# Fitting an antibody to a bacterial HicB family protein

A phenylalanine sits in the middle of this binding site, on a strand with an acidic loop to one side and a helix to the other. It belongs to a putative RNase H-like HicB family nuclease from bacteria, the target of an antibody Fv. Every gain, loss or tie described here, like every structure, was computed rather than measured.

Target sequence: MREWEIQIYWSEEDKLYIADIPELKGFFADGKTRTEAIHNAEIVLAEWLEVAREEGIPIPKVKK

Starting Fv: VH: QITLKESGPTLVKPTQTLTLTCTVSGFLLLSNVVNWIRQPPGKALEWLGVIHYSGTKKYNAAFMSRLTITKDNSKNQVVLTMNNMDPVDTATYYCARRDSDPFTKALAYWGQGTLVTVSS VL: DIQMTQSPSSLSASVGDRVTITCKASQDISKYLAWYQQKPGKAPKLLIYDATNRQTGVPDRFSGSGYGTDFTFTISSLQPEDIATYFCQQYRSAPYTFGQGTKLEIK

A model of the two together, with the target as the first chain:
Amino acid sequence: MREWEIQIYWSEEDKLYIADIPELKGFFADGKTRTEAIHNAEIVLAEWLEVAREEGIPIPKVKK
Amino acid sequence: QITLKESGPTLVKPTQTLTLTCTVSGFLLLSNVVNWIRQPPGKALEWLGVIHYSGTKKYNAAFMSRLTITKDNSKNQVVLTMNNMDPVDTATYYCARRDSDPFTKALAYWGQGTLVTVSS
Amino acid sequence: DIQMTQSPSSLSASVGDRVTITCKASQDISKYLAWYQQKPGKAPKLLIYDATNRQTGVPDRFSGSGYGTDFTFTISSLQPEDIATYFCQQYRSAPYTFGQGTKLEIK
């Protein structure tokens, strides 16, 4: 699932890596390592897509 | 729509442990980064702590020795546990979460709050 | 801990007046400040985040300004439904402390 780019950055205040998909409203995940943040982002993405399908929320199309 | 609801006892005796549950429901249940805040009657709000999706926690140092926040993502629940309650801990307890913006921690969604009275 | 000092602690004004409330942080918090409205018996409602941005659904009469340590919240034309207590909160550094509140009354 690489249709949207995932941005990973360090939050100094939280001491956590944040995984963000800017095109998906309400999406972000976190982890103590980059790998954990990406893993959690995949779980959150699956949940986001399930909710969007069930609620009829438009899923942004991937550009490119 | 996103909603939060606090549940638990409304009366606790001194020295007892308070356990409150925040149940998150609504349109987007994602990224349950849940904060606990309390407000003693007629006084300012006090931030107690936060738990992130990963389970990582941050506590207000003033409460850290007796405060535990845990979560169960499968139930969309966050639990506050505060040991050794005292009458000064009488307050309305809120759970709240931020909006989806990863850069702001402003609390966009609040539960209605539950008043906890600590009295003999 | 970063302490937030609000001024005034209470305020009485007439409908249509311009109302100004200030918050001062004990150290630099950049833009990381929110303003909340709280009516009796209700949870706080977020009005302004990151010092200047209105939350979705908040009327244009509410605004915020400031950066660093000195912040201002303004109601440009007071309405009867604006009776509430107003709080600032910093979220630059934990604990994410609140101001003591400003109780706003209508004359």

Antibody residues are marked VH or VL and numbered sequentially along each chain; unmarked residues belong to the target. Each mutant was made from, and compared with, the working design, meaning the best one so far.

In the starting model, CDR-H1 lay against the helical region around Glu47 and Trp48. CDR-H2 hydrogen-bonded to the strand at Asp30, while VH Val33 and VH Arg98 touched the central phenylalanine, Phe28. VH Lys58, VH Lys105 and CDR-L3 met the acidic loop at Glu13 and Asp14.

## The central strand and its surroundings

The first mutant changed VH serine 31 to glycine, histidine 52 to tyrosine and phenylalanine 103 to arginine. It was a better predicted binder and became the working design. VH Tyr52 kept the histidine's contacts with Asp14 and Leu16, reached Phe28 and Asp30, and hydrogen-bonded to Asp14. VH Arg103 still lay against Tyr9 but added a hydrogen bond to Gln7 and a salt bridge to Asp20, which a phenyl ring cannot supply. VH Gly31, like the serine, only grazed the target. The richer contacts probably helped, although no single mutation could be credited.

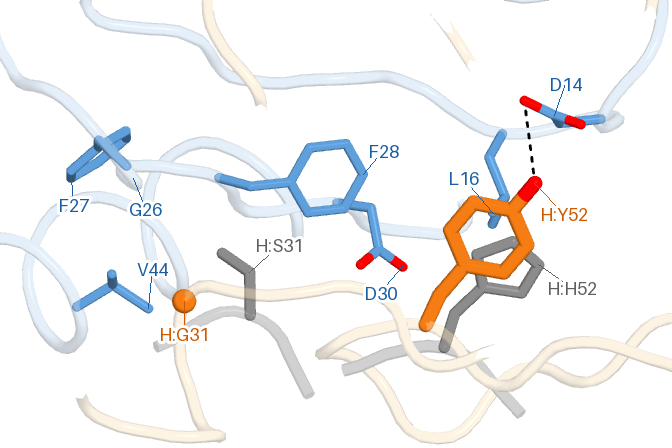
VH histidine 52 to tyrosine and serine 31 to glycine near Asp14, Leu16 and Phe28, with old side chains gray, new ones orange and target residues blue. Only one of the repeated predictions is pictured each time, with dashes for its possible hydrogen bonds; the text goes by what most predictions agree on, which may be fewer bonds.

Next came VH tyrosine 52 to proline with arginine 98 to histidine, a pair strongly disfavored by the calculation. No reliable binding arrangement emerged. VH Arg98 had only brushed Phe28 in the working design, so the likelier cause was the proline, which removed a well-packed ring and may have distorted CDR-H2.

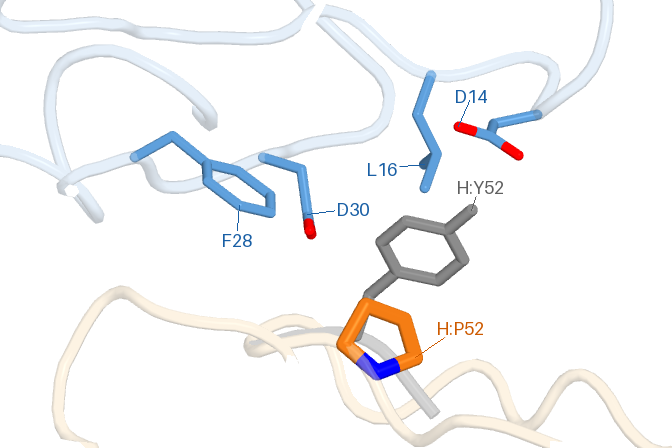
VH tyrosine 52 to proline, with Asp14, Leu16, Phe28 and Asp30.

Changing VH phenylalanine 27 to methionine, tyrosine 53 to phenylalanine and serine 54 to valine gave a far poorer predicted binder that could not be placed with confidence. VH Phe27 had rested on Trp48, Val51 and Ile57, and VH Tyr53 on Asn40 and Val44. VH Ser54 had bonded to Asp30 through both backbone and hydroxyl. Valine lacks that hydroxyl, but any of these mutations could have contributed.

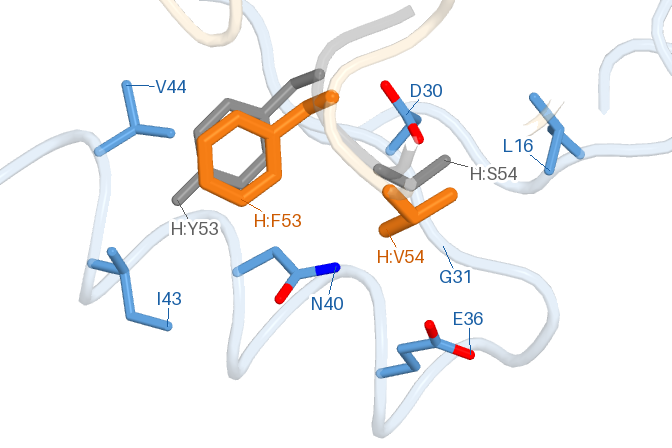
VH tyrosine 53 to phenylalanine and serine 54 to valine near Asp30, Asn40 and Val44.

## The acidic patches and Leu16

In CDR-H3, VH aspartate 101 to leucine, arginine 103 to lysine and lysine 105 to alanine were together disfavored by the calculation. VH Lys103 kept the Asp20 salt bridge but lost Gln7 and Tyr9, and VH Leu101 merely traded a faint contact with Lys25 for one with Pro22. VH Ala105 gave up the salt bridges to Glu13 and Asp14, as did VH Lys58. A new bridge from VH Arg98 to Asp14 apparently did not make up for these losses.

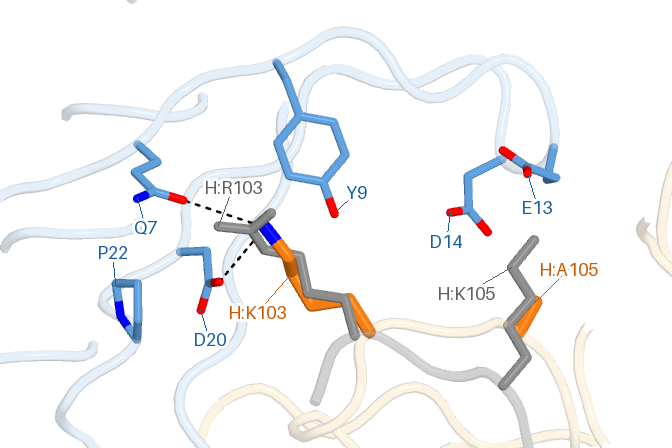
VH arginine 103 to lysine and lysine 105 to alanine, with Gln7, Tyr9, Glu13, Asp14 and Asp20.

VH threonine 56 to isoleucine, combined with aspartate 101 to leucine, produced a poorer predicted binder. VH Ile56 stayed on Leu16 and reached Lys32, while VH Leu101 settled against Pro22. These added contacts did not explain the decline, though placing hydrophobic groups in polar surroundings may have carried a cost.

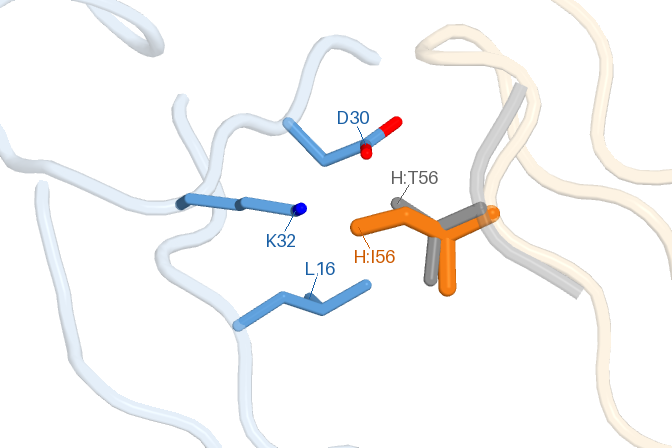
VH threonine 56 to isoleucine beside Leu16, Asp30 and Lys32.

The mutant carrying VH glycine 31 to phenylalanine and tyrosine 52 to histidine was disfavored by the calculation. VH Phe31 reached Val44, Glu47 and Trp48 on the helix. VH His52 kept Asp14 and Leu16 but lost the Asp14 hydrogen bond and the contacts with Phe28 and Asp30. That loss seemed to outweigh anything gained at the helix.

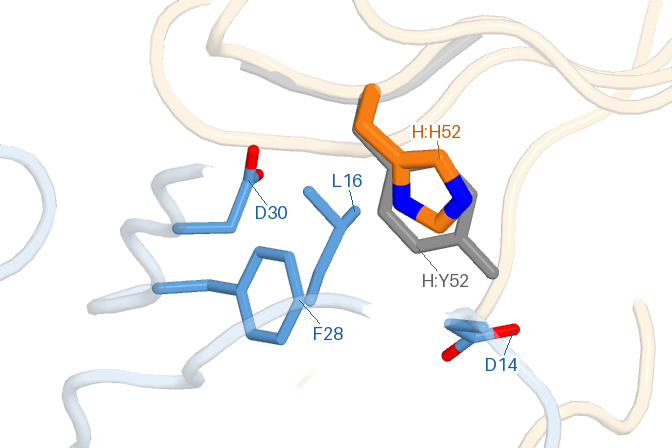
VH tyrosine 52 to histidine among Asp14, Leu16, Phe28 and Asp30.

VH glycine 26 to glutamate, tyrosine 52 to phenylalanine and lysine 105 to arginine made a poorer predicted binder. VH Glu26 found no lasting partner where the glycine had skimmed Glu55, whose charge may have repelled it. VH Phe52 touched only Asp14 and Leu16. VH Arg105 leaned on Glu13 without the lysine's salt bridges, so preserving the charge had not preserved the interactions.

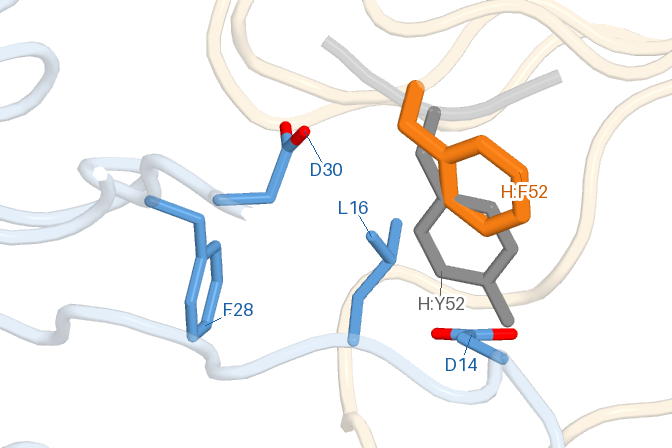
VH tyrosine 52 to phenylalanine, with Asp14, Leu16, Phe28 and Asp30.

## The tip of CDR-H2 at Asp30

VH tyrosine 53 to arginine and serine 100 to arginine gave a much poorer predicted binder, with no dependable model of the complex. The tyrosine had linked Asp30 to the helix, and the serine had hydrogen-bonded to the backbone of Gly26. Long, charged replacements may have been hard to accommodate so close to the target.

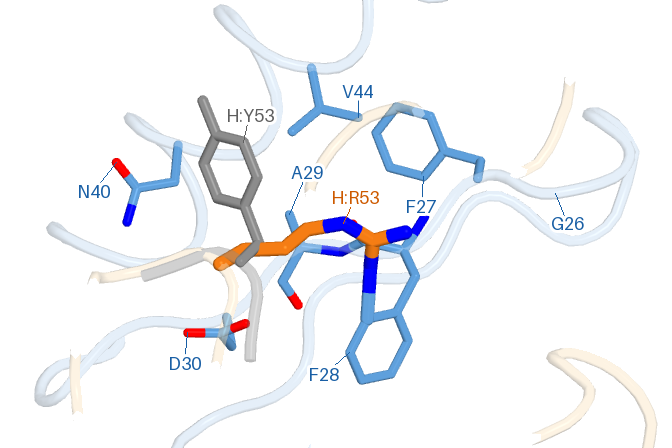
VH tyrosine 53 to arginine near Phe28, Asp30, Asn40 and Val44.

Another mutant joined VH tyrosine 53 to aspartate and serine 54 to glycine with VL tyrosine 96 to lysine. The calculation strongly disfavored it and left its placement unresolved. Plausibly, VH Asp53 brought a like charge toward Asp30 just as VH Gly54 removed a hydrogen-bonding hydroxyl. The VL ring that had packed against Glu13 and bonded to it was also gone.

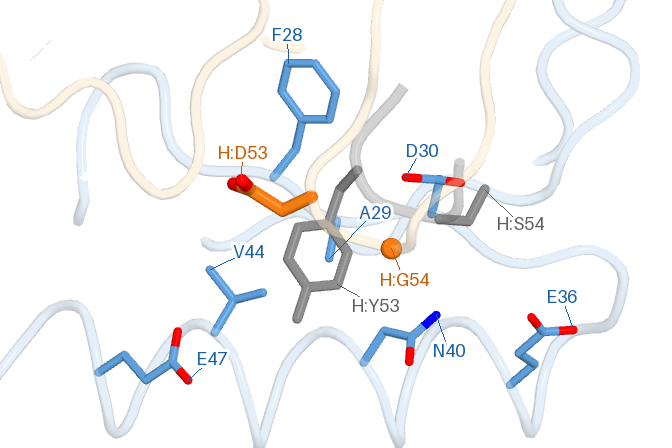
VH tyrosine 53 to aspartate and serine 54 to glycine, with Asp30, Asn40 and Val44.

VH tyrosine 53 to phenylalanine, serine 54 to tyrosine and lysine 105 to arginine yielded a far poorer predicted binder. Its contacts were too uncertain to read. A bulky ring may not have fitted where the small serine met Asp30, and the lysine's salt bridges to the acidic loop were at risk too.

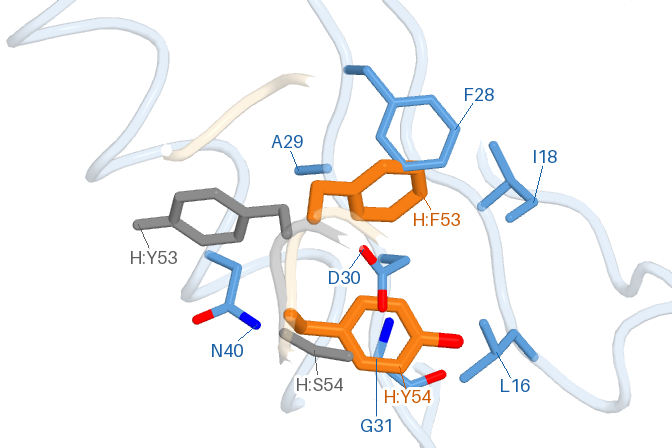
VH tyrosine 53 to phenylalanine and serine 54 to tyrosine, laid onto the working design's pose near Phe28, Asp30 and Asn40.

The combination of VH tyrosine 53 to histidine and serine 54 to alanine was disfavored by the calculation. Both positions kept their backbone hydrogen bonds to Asp30. VH His53 left Asn40 and Val44 to lie along Phe28, Ala29 and Asp30, bonding to Asp30 and the Phe28 backbone, while VH Ala54 lost the serine's side-chain bond. The new bonds apparently did not repay the lost helix packing and hydroxyl.

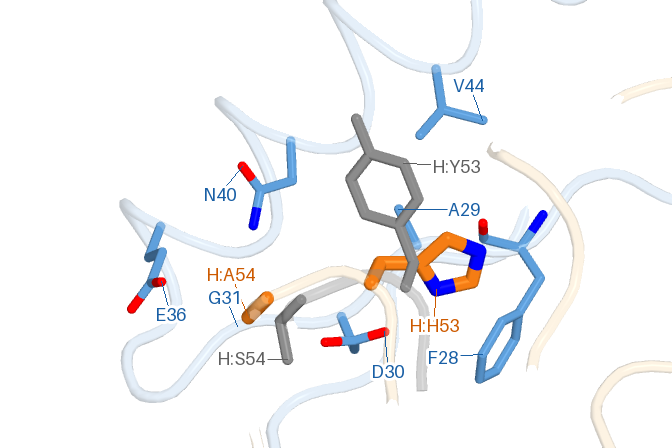
VH tyrosine 53 to histidine and serine 54 to alanine beside Phe28, Ala29 and Asp30.

## The helix and the flank of CDR-H2

In CDR-H1, VH leucine 30 to tyrosine with glycine 31 to leucine left predicted binding about unchanged, and the working design was kept. VH Tyr30 only skimmed Glu47 and Val51, where the leucine had packed against Glu47, and VH Leu31 scarcely reached Val44. The extra bulk made little real contact.

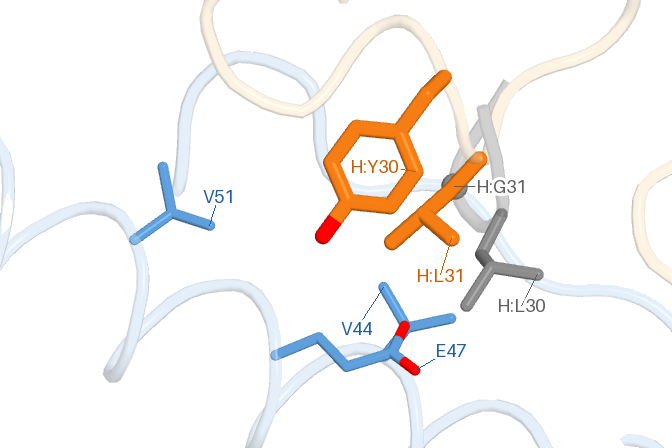
VH leucine 30 to tyrosine and glycine 31 to leucine near Val44, Glu47 and Val51, with the old binder laid onto the new pose.

VH glycine 31 to phenylalanine, tyrosine 53 to arginine and lysine 105 to arginine gave a poorer predicted binder. The antibody shifted, with VH Phe31 against the target's Phe27, Val44 and Trp48, and VH Arg53 in a salt bridge with Asp30. However, VH Val33 and VH Tyr52 came off Phe28, and VH Arg105 again lacked the lysine's salt bridges. Attractive local contacts seemed to come at a price elsewhere.

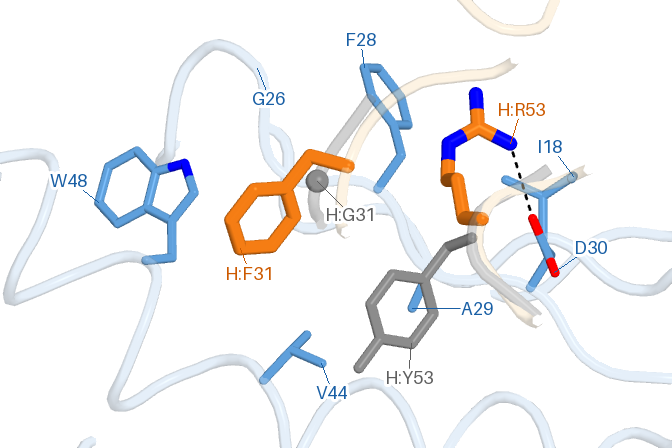
VH tyrosine 53 to arginine and glycine 31 to phenylalanine, with Phe28, Asp30, Val44 and Trp48.

A mutant with VH tyrosine 52 to histidine, threonine 56 to valine and lysine 105 to arginine was disfavored by the calculation. VH His52 again lost Phe28, Asp30 and the Asp14 hydrogen bond. VH Val56 kept Leu16 and added Lys32, as isoleucine had. VH Arg105 bridged to Asp14 but only packed against Glu13. Weaker pairing with the acidic loop was one plausible cause.

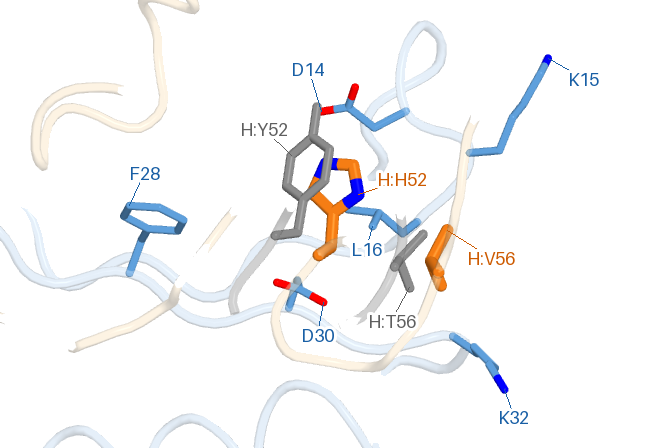
VH tyrosine 52 to histidine and threonine 56 to valine near Asp14, Leu16, Phe28 and Lys32.

VH glycine 31 to phenylalanine with tyrosine 52 to phenylalanine made a better predicted binder, and both mutations entered the working design. VH Phe31 covered Val44, Glu47 and Trp48, which the glycine had not reached. VH Phe52 gave up Asp30 and the hydrogen bond but still packed against Asp14, Leu16 and Phe28. The earlier mutant with VH Phe31 and VH His52 differed only at position 52, so phenylalanine was preferred to histidine here, perhaps because its nonpolar ring better suited Leu16 and Phe28.

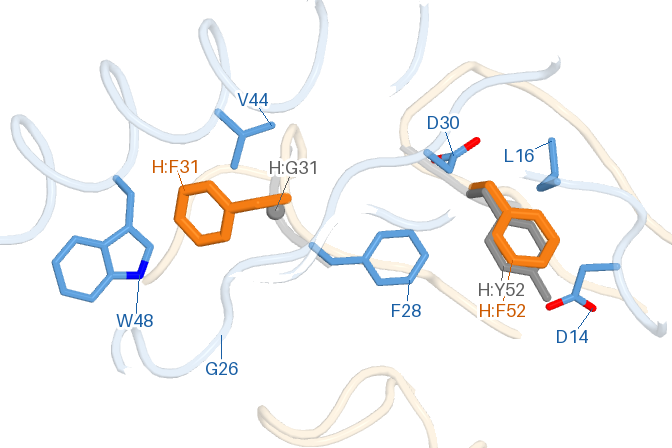
VH tyrosine 52 to phenylalanine and glycine 31 to phenylalanine, with Leu16, Phe28, Val44 and Trp48.

VH leucine 30 to isoleucine and lysine 58 to arginine were together favored by the calculation and carried forward. VH Ile30 met Val44, whereas the leucine had by then lost steady contact. VH Arg58 exchanged salt bridges with Glu13 and Asp14 for a hydrogen bond to the Lys15 backbone, close to the like charge of Lys32. That exchange alone did not explain a gain. The antibody also shifted: VH Phe31 gained the target's Gly26 and Phe27, and VH Tyr53 gained Ala29, while VH Phe27 left Val51 and Ile57 and VH Val33 left Phe28. The benefit may have come from this overall reseating.

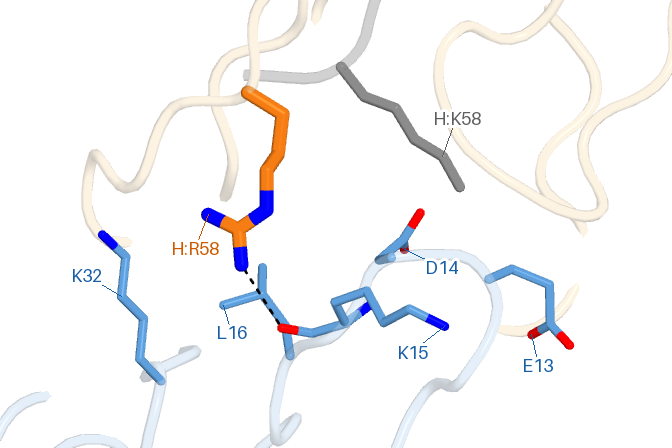
VH lysine 58 to arginine among Glu13, Asp14, Lys15 and Lys32.

## The interface as a whole

This last mutant was the best overall and a far better predicted binder than the start, although its modelled interface was only moderately confident. It differed from the starting Fv by VH Ile30, Phe31, Phe52, Arg58 and Arg103.

Final Fv: VH: QITLKESGPTLVKPTQTLTLTCTVSGFLLIFNVVNWIRQPPGKALEWLGVIFYSGTKRYNAAFMSRLTITKDNSKNQVVLTMNNMDPVDTATYYCARRDSDPRTKALAYWGQGTLVTVSS VL: DIQMTQSPSSLSASVGDRVTITCKASQDISKYLAWYQQKPGKAPKLLIYDATNRQTGVPDRFSGSGYGTDFTFTISSLQPEDIATYFCQQYRSAPYTFGQGTKLEIK

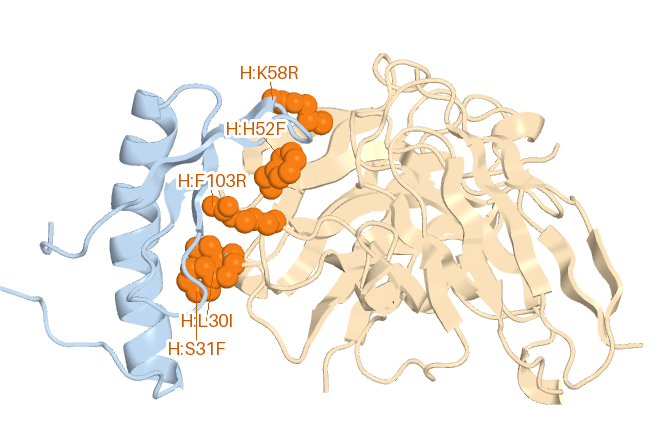
The final complex, with the target pale blue, the binder pale orange and side chains that differ from the start as orange spheres.

For this target, the predictions favored a hydrophobic, largely aromatic center: VH Ile30 and VH Phe31 against the helix around Val44, VH Phe52 on Leu16, and VH Tyr53 over Ile18, Phe28 and Ala29. At Asp30 they favored backbone hydrogen bonds from CDR-H2, supported by the small, polar VH Ser54 and VH Thr56. The acidic loop was best served by positive charges and hydrogen-bond donors, finally VH Arg98, VH Lys105, VL Tyr32 and VL Tyr96, with VH Arg58 at Lys15 and VH Arg103 on Tyr9 nearby.

Because mutations came in groups, the cautions apply to combinations. The calculation disfavored every mutant that replaced VH Tyr53, VH Ser54 or VH Lys105, even conservatively, and those that made VH position 56 hydrophobic or exchanged VH Tyr52 for histidine or proline. It favored adding nonpolar contact with the helix while keeping polar partners for Asp30, Glu13 and Asp14.